# Shaping a nanobody against a bacterial acyl carrier protein

The target is a bacterial acyl carrier protein: MTELRETVRQFILANFLQGEDPSNLTDDTELKESGILDSLSTLKLVSFLEETFKVEFEANDLDAGNLASLASIEKLVRSKQK

The starting binder is a nanobody (VHH): QVQLVESGGGLVQPGGSLRLSCAASGIILSSYIAGWYRQAPGKQRELVARSLRSRIILYADSVKGRFTISRDNDKSTVYLQMNSLKPEDTAVYYCNIVPINGPGSRSGESWGQGTQVTVSS

Residues are numbered sequentially along each chain, without an antibody numbering scheme.

The site centres on a target helix bearing Ser39, Leu40, Leu43, Lys44, Val46 and Ser47, followed by the acidic Glu50 and Glu51 and a loop containing Phe57. The nanobody meets the leucines with Ile33 of CDR1, spreads CDR2 along the helix to the loop, and brings CDR3 against Leu40 and Lys44.

All structures and mutation effects described here are inferred from computational prediction, and none is measured. Each step makes one mutation in the current lead, the best design so far.

## Step 1: Tyrosine in place of Asn101

Built from the starting design, the Tyr101 variant is predicted to bind neither more strongly nor more weakly. In CDR3, asparagine only grazes target Glu51, whereas tyrosine lies against it and forms a hydrogen bond. Meanwhile, binder Leu52 loses contact with target Val46. The exchange brings no net benefit, and Asn101 stays.

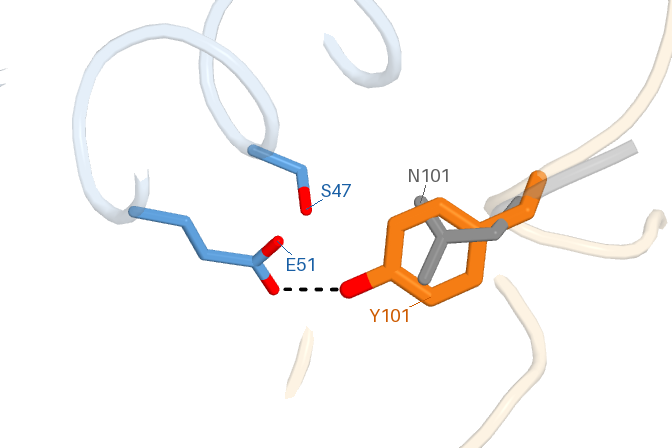
Tyrosine in place of Asn101 near target Ser47 and Glu51, with the old side chain gray, the new one orange and target residues blue. Dashes in these pictures mark polar contacts in a single prediction; the discussion ignores those that don't recur across predictions.

## Step 2: Methionine in place of Arg50

With methionine at position 50, predicted binding is enhanced. The CDR2 arginine hydrogen-bonds to target Ser39 and rests on Leu40 and Leu43. Methionine gives up that bond but packs against the same residues. An uncharged side chain probably suits these leucines because it avoids the cost of drawing a charge out of water. This variant becomes the current lead.

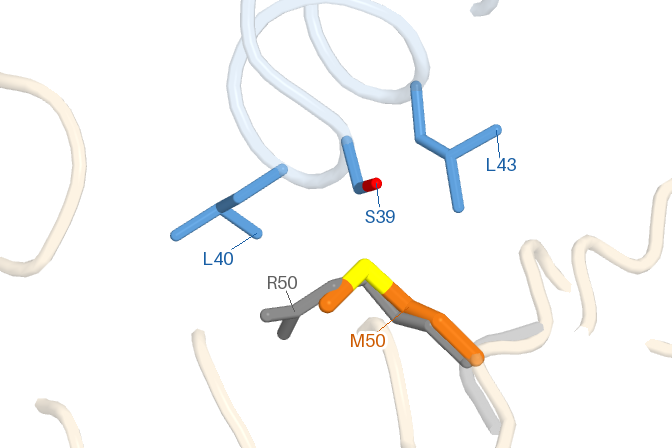
Methionine in place of Arg50, with target Ser39, Leu40 and Leu43.

## Step 3: Glycine in place of Ser105

Swapped into the current lead, Gly105 does not alter modelled binding. This CDR3 position keeps its backbone hydrogen bond to target Lys44 and adds another to the backbone of Asn15, while binder Ile56 leaves target Phe57. The serine side chain appears to contribute little, but the lead is unchanged.

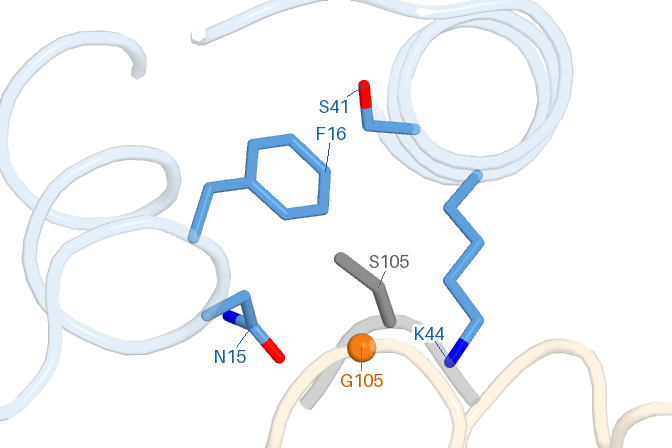
Glycine in place of Ser105, with target Asn15, Phe16, Ser41 and Lys44.

## Step 4: Serine in place of Gly104

As for Ser104, the variant is expected to bind just like the current lead. The hydrogen bond to target Lys44 comes from the backbone and survives. Nearby, the backbones of binder Pro99 and Pro103 gain bonds to target Lys44 and Gln18, respectively, without evident reward. Gly104 is retained.

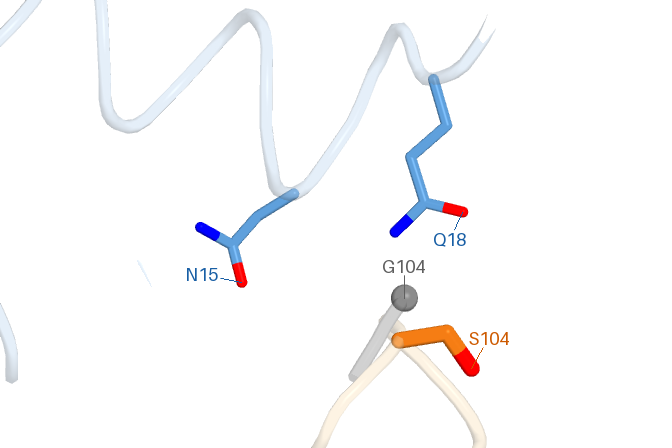
Serine in place of Gly104, near target Asn15 and Gln18.

## Step 5: Phenylalanine in place of Ile33

The Phe33 variant, built from the current lead, is predicted to be a far weaker binder. In the lead, Ile33 nestles against target Leu40, Leu43 and Lys44. With phenylalanine, the nanobody cannot be placed reliably, so no new contacts can be read. The ring may be too bulky for this space, and the mutation is dropped.

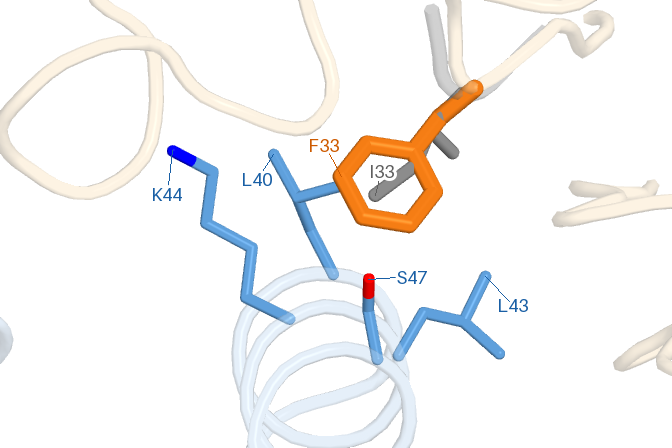
Phenylalanine in place of Ile33, with target Leu40, Leu43, Lys44 and Ser47.

## Step 6: Arginine in place of Ile56

With arginine at position 56, computed binding is reduced. Isoleucine in CDR2 leans on target Phe57; arginine instead bonds to its backbone and forms salt bridges with Glu50 and Glu56. The nanobody shifts, bringing its Tyr37 onto target Ser39 and its Met50 from Ser39 to Val46, while binder Ile33 loses target Leu40 and Lys44. The charge pairs seemingly fail to repay the disturbed packing, and Ile56 stays.

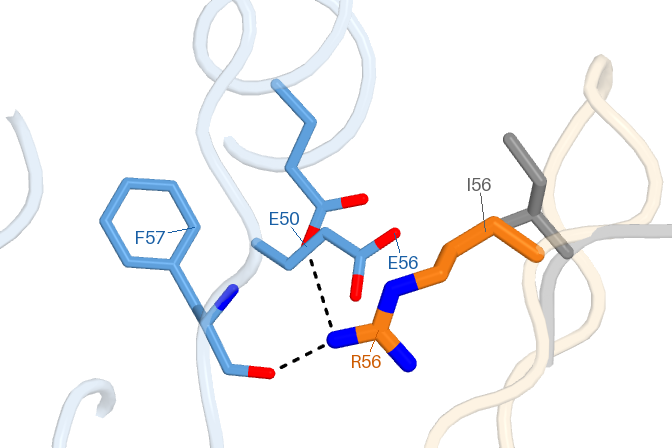
Arginine in place of Ile56 near target Glu50, Glu56 and Phe57, with the old binder laid onto the new pose.

## Step 7: Arginine in place of Ile33

Introduced into the current lead, Arg33 severely impairs predicted binding. Isoleucine's fit against target Leu40, Leu43 and Lys44 gives way to a complex of uncertain geometry. A long, positive side chain is plausibly a poor match for leucines flanked by a lysine. The mutation is discarded.

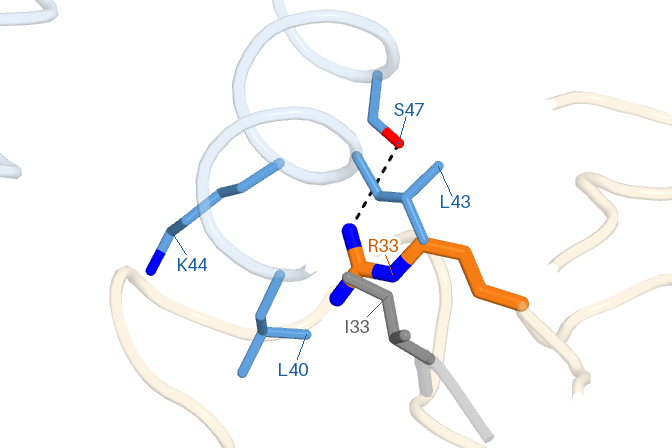
Arginine in place of Ile33, with target Leu40, Leu43, Lys44 and Ser47.

## Step 8: Asparagine in place of Gly104

In the case of Asn104, modelled binding is about the same as the lead's. As with serine, the backbone bond to target Lys44 persists, and binder Pro99 and Pro103 gain backbone bonds to target Lys44 and Gln18. Position 104 seems to work through its main chain, and glycine remains.

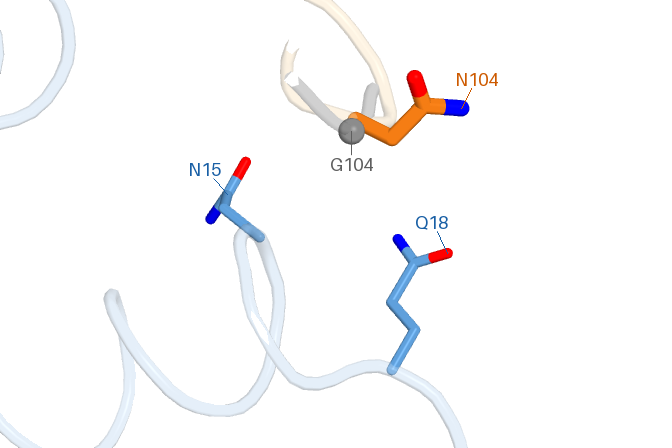
Asparagine in place of Gly104, near target Asn15 and Gln18.

## Step 9: Methionine in place of Val98

Made from the current lead, the Met98 variant is computed to be much the weaker binder. Both residues touch target Leu40 from CDR3, and binder Arg55 even gains contact with target Glu56, so the contacts do not explain the loss. Compact valine may simply fit better than a long, flexible chain, and it is kept.

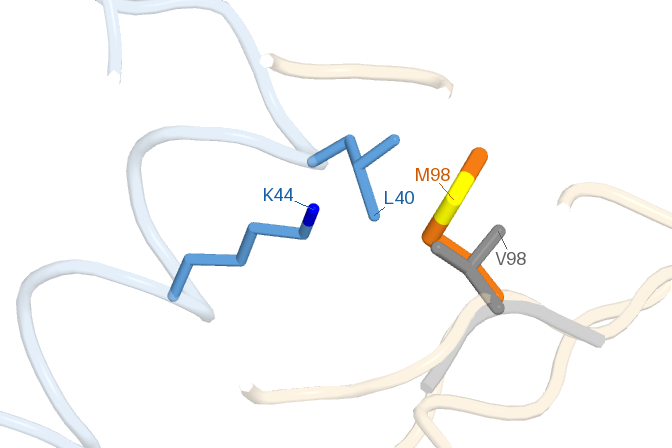
Methionine in place of Val98, with target Leu40 and Lys44.

## Step 10: Serine in place of Leu52

With serine at position 52, binding is expected to weaken. The CDR2 leucine covers target Leu43, Val46 and Ser47, whereas serine only hydrogen-bonds to Ser47. Its neighbours rearrange: binder Arg53 loses target Ser47, binder Arg55 trades its salt bridge from target Glu50 to Glu56, and binder Ser54 and Ile56 reach target Glu50 and Leu43, respectively. These gains apparently cannot replace nonpolar cover on the helix, so Leu52 stays.

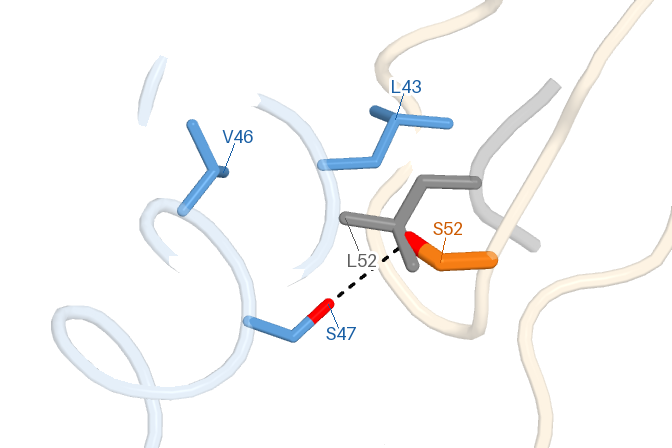
Serine in place of Leu52, with target Leu43, Val46 and Ser47.

## Step 11: Aspartate in place of Ser105

Placed in the current lead, Asp105 leaves predicted binding essentially unaltered. The backbone bond to target Lys44 holds, and the carboxylate finds no steady partner despite the nearby lysine. The mutation is not carried forward.

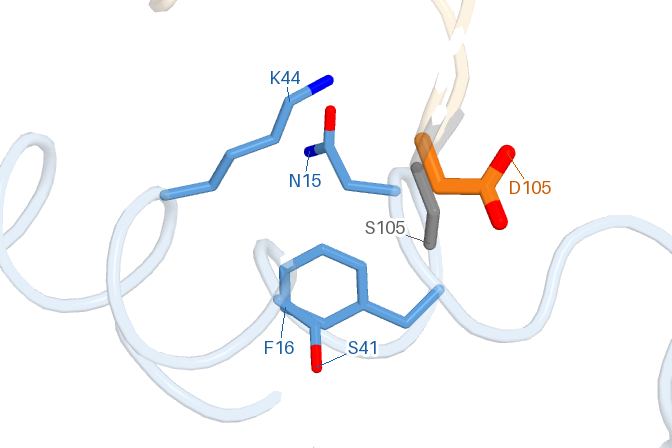
Aspartate in place of Ser105, with target Asn15, Phe16, Ser41 and Lys44.

## Step 12: Tyrosine in place of Met50

For Tyr50, the prediction is binding much like the current lead's. The ring still covers target Leu40 and Leu43, although contact with Ser39 lapses and binder Ile56 leaves target Phe57. This supports the idea that position 50 needs uncharged packing more than one exact shape. Methionine is retained.

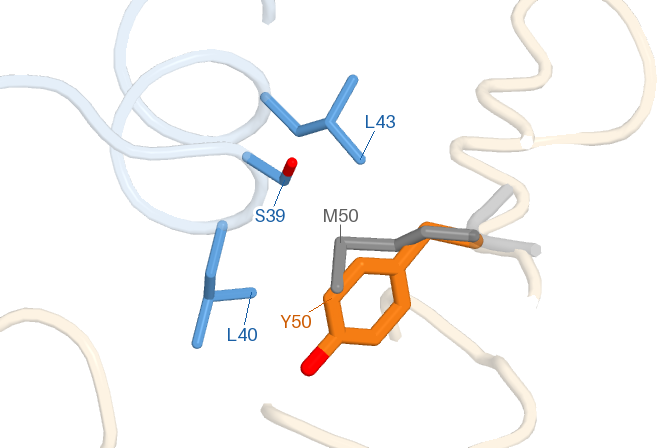
Tyrosine in place of Met50, with target Ser39, Leu40 and Leu43.

## Step 13: Serine in place of Ile33

The Ser33 variant of the current lead is predicted to bind far more weakly. Again no dependable arrangement of the complex emerges. Serine is probably too small and polar to replace isoleucine against target Leu40, Leu43 and Lys44. Since aromatic, charged and small replacements all fare badly, both shape and nonpolar character appear to matter. Ile33 stays.

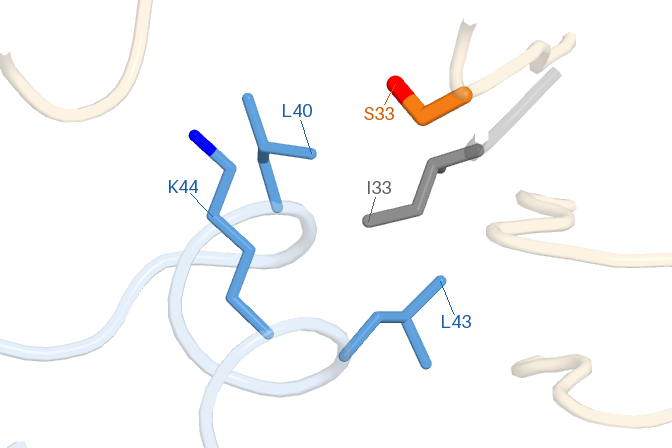
Serine in place of Ile33, with target Leu40, Leu43 and Lys44.

## Step 14: Leucine in place of Ser105

With leucine at position 105, modelled binding is enhanced. The backbone bond to target Lys44 remains, and the side chain now settles against Phe16, Leu40 and Ser41. Binder Pro99 also gains a backbone bond to target Lys44, but that appeared without benefit in the position 104 variants. The likelier cause is nonpolar packing, which serine, glycine and aspartate do not supply. This variant becomes the current lead.

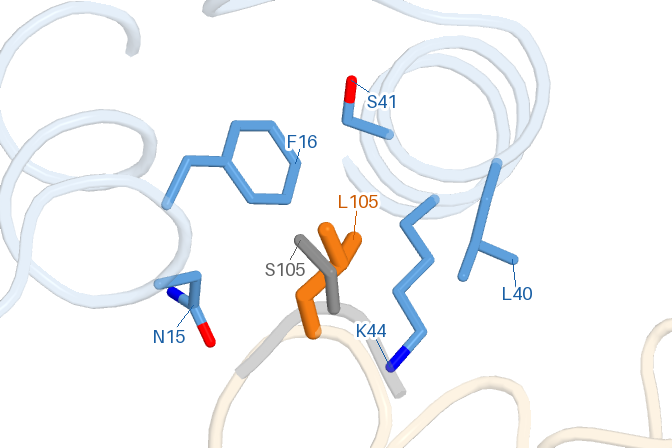
Leucine in place of Ser105, with target Asn15, Phe16, Leu40, Ser41 and Lys44.

## Step 15: Serine in place of Arg53

Swapped into the current lead, Ser53 boosts predicted binding. The CDR2 arginine hydrogen-bonds to target Ser47 and forms salt bridges with Glu50 and Glu51, while serine makes no lasting contact. However, binder Arg55 now lies against target Glu56, and binder Ile56 against target Leu62. Exposed salt bridges often yield little net energy, and removing the arginine may let its neighbours seat better. Ser53 joins Met50 and Leu105 in the lead.

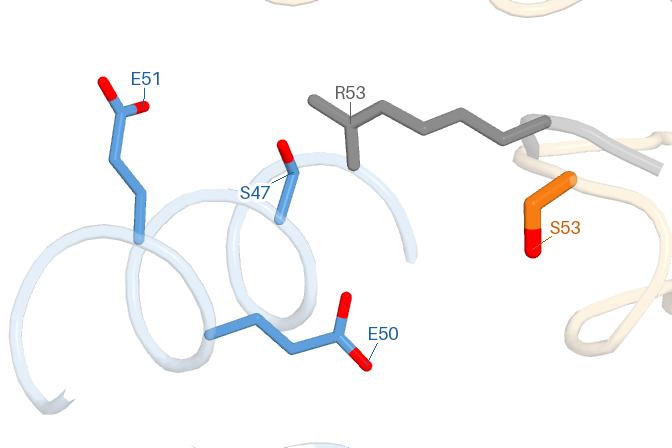
Serine in place of Arg53, with target Ser47, Glu50 and Glu51.

## Step 16: Lysine in place of Asn101

As for Lys101, the variant is computed to bind about as tightly as the current lead. A glancing contact with target Glu51 becomes a salt bridge. As with tyrosine here, engaging this glutamate brings no advantage, perhaps because water competes for it. Asn101 remains.

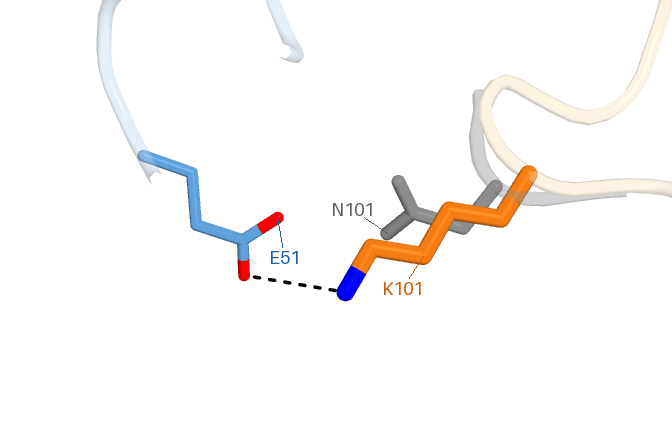
Lysine in place of Asn101, with target Glu51.

## Step 17: Threonine in place of Ser51

Built from the current lead, the Thr51 variant is neither stronger nor weaker in predicted binding. Either residue at this CDR2 position merely brushes target Leu43, so the added methyl group seems to find little to cover. Serine is kept.

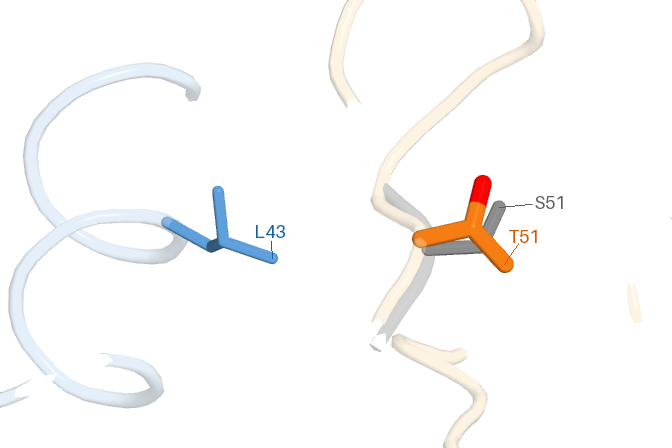
Threonine in place of Ser51, near target Leu43.

## Step 18: Alanine in place of Gly102

With alanine at position 102, binding is expected to be maintained. Like glycine, it sits in CDR3 at the fringe of the interface, scarcely reaching target Asn15 and Lys44. The lead is unchanged.

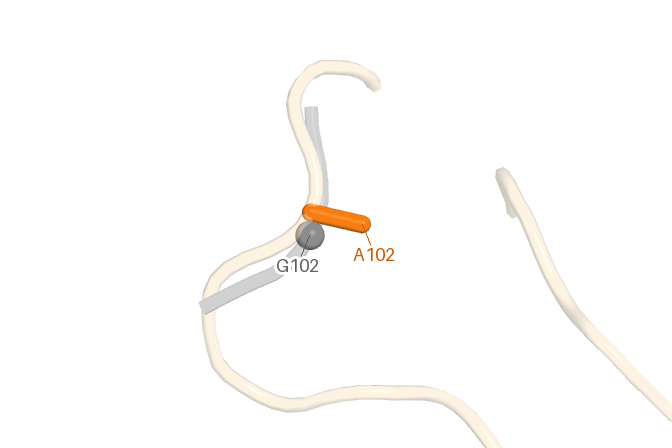
Alanine in place of Gly102, with no target residue close enough to be drawn.

## The final design

The best design carries methionine in place of Arg50, serine in place of Arg53 and leucine in place of Ser105. It is predicted to bind far better than the starting nanobody, and its interface is modelled with confidence.

Its sequence is: QVQLVESGGGLVQPGGSLRLSCAASGIILSSYIAGWYRQAPGKQRELVAMSLSSRIILYADSVKGRFTISRDNDKSTVYLQMNSLKPEDTAVYYCNIVPINGPGLRSGESWGQGTQVTVSS

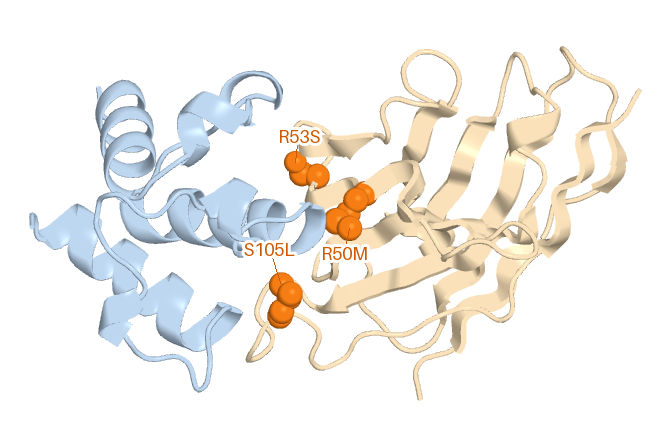
The whole final complex, with the target pale blue, the binder pale orange and the side chains that differ from the start as orange spheres.

## What this target wants from a binder

The predictions favor well-fitted nonpolar side chains around target Leu40 and Leu43. On the binder, that means isoleucine at 33, leucine at 52, valine at 98 and an uncharged packing residue, methionine or tyrosine, at 50. Leucine at 105 extends this cover to target Phe16, while binder Ile56 meets target Phe57, Glu58 and Leu62. Binder Leu58 and Arg106 also lie against the helix, though neither is varied here.

Polar contacts frame this core. The CDR3 backbone bonds to target Lys44 and Asn15, and binder Arg55, also untested, pairs with target Glu50 and Glu56. Further charge pairs with the acidic patch go unrewarded: binder position 53 does better with serine than arginine, and lysine at 101 adds nothing. Binder positions 51, 102 and 104 tolerate the modest changes tried.

The predictions argue against replacing binder Ile33, lengthening Val98 to methionine, trading Leu52 for a small polar residue, or placing arginine at 50 or 56. On this surface, they favor preserving close nonpolar packing over adding hydrogen bonds or salt bridges.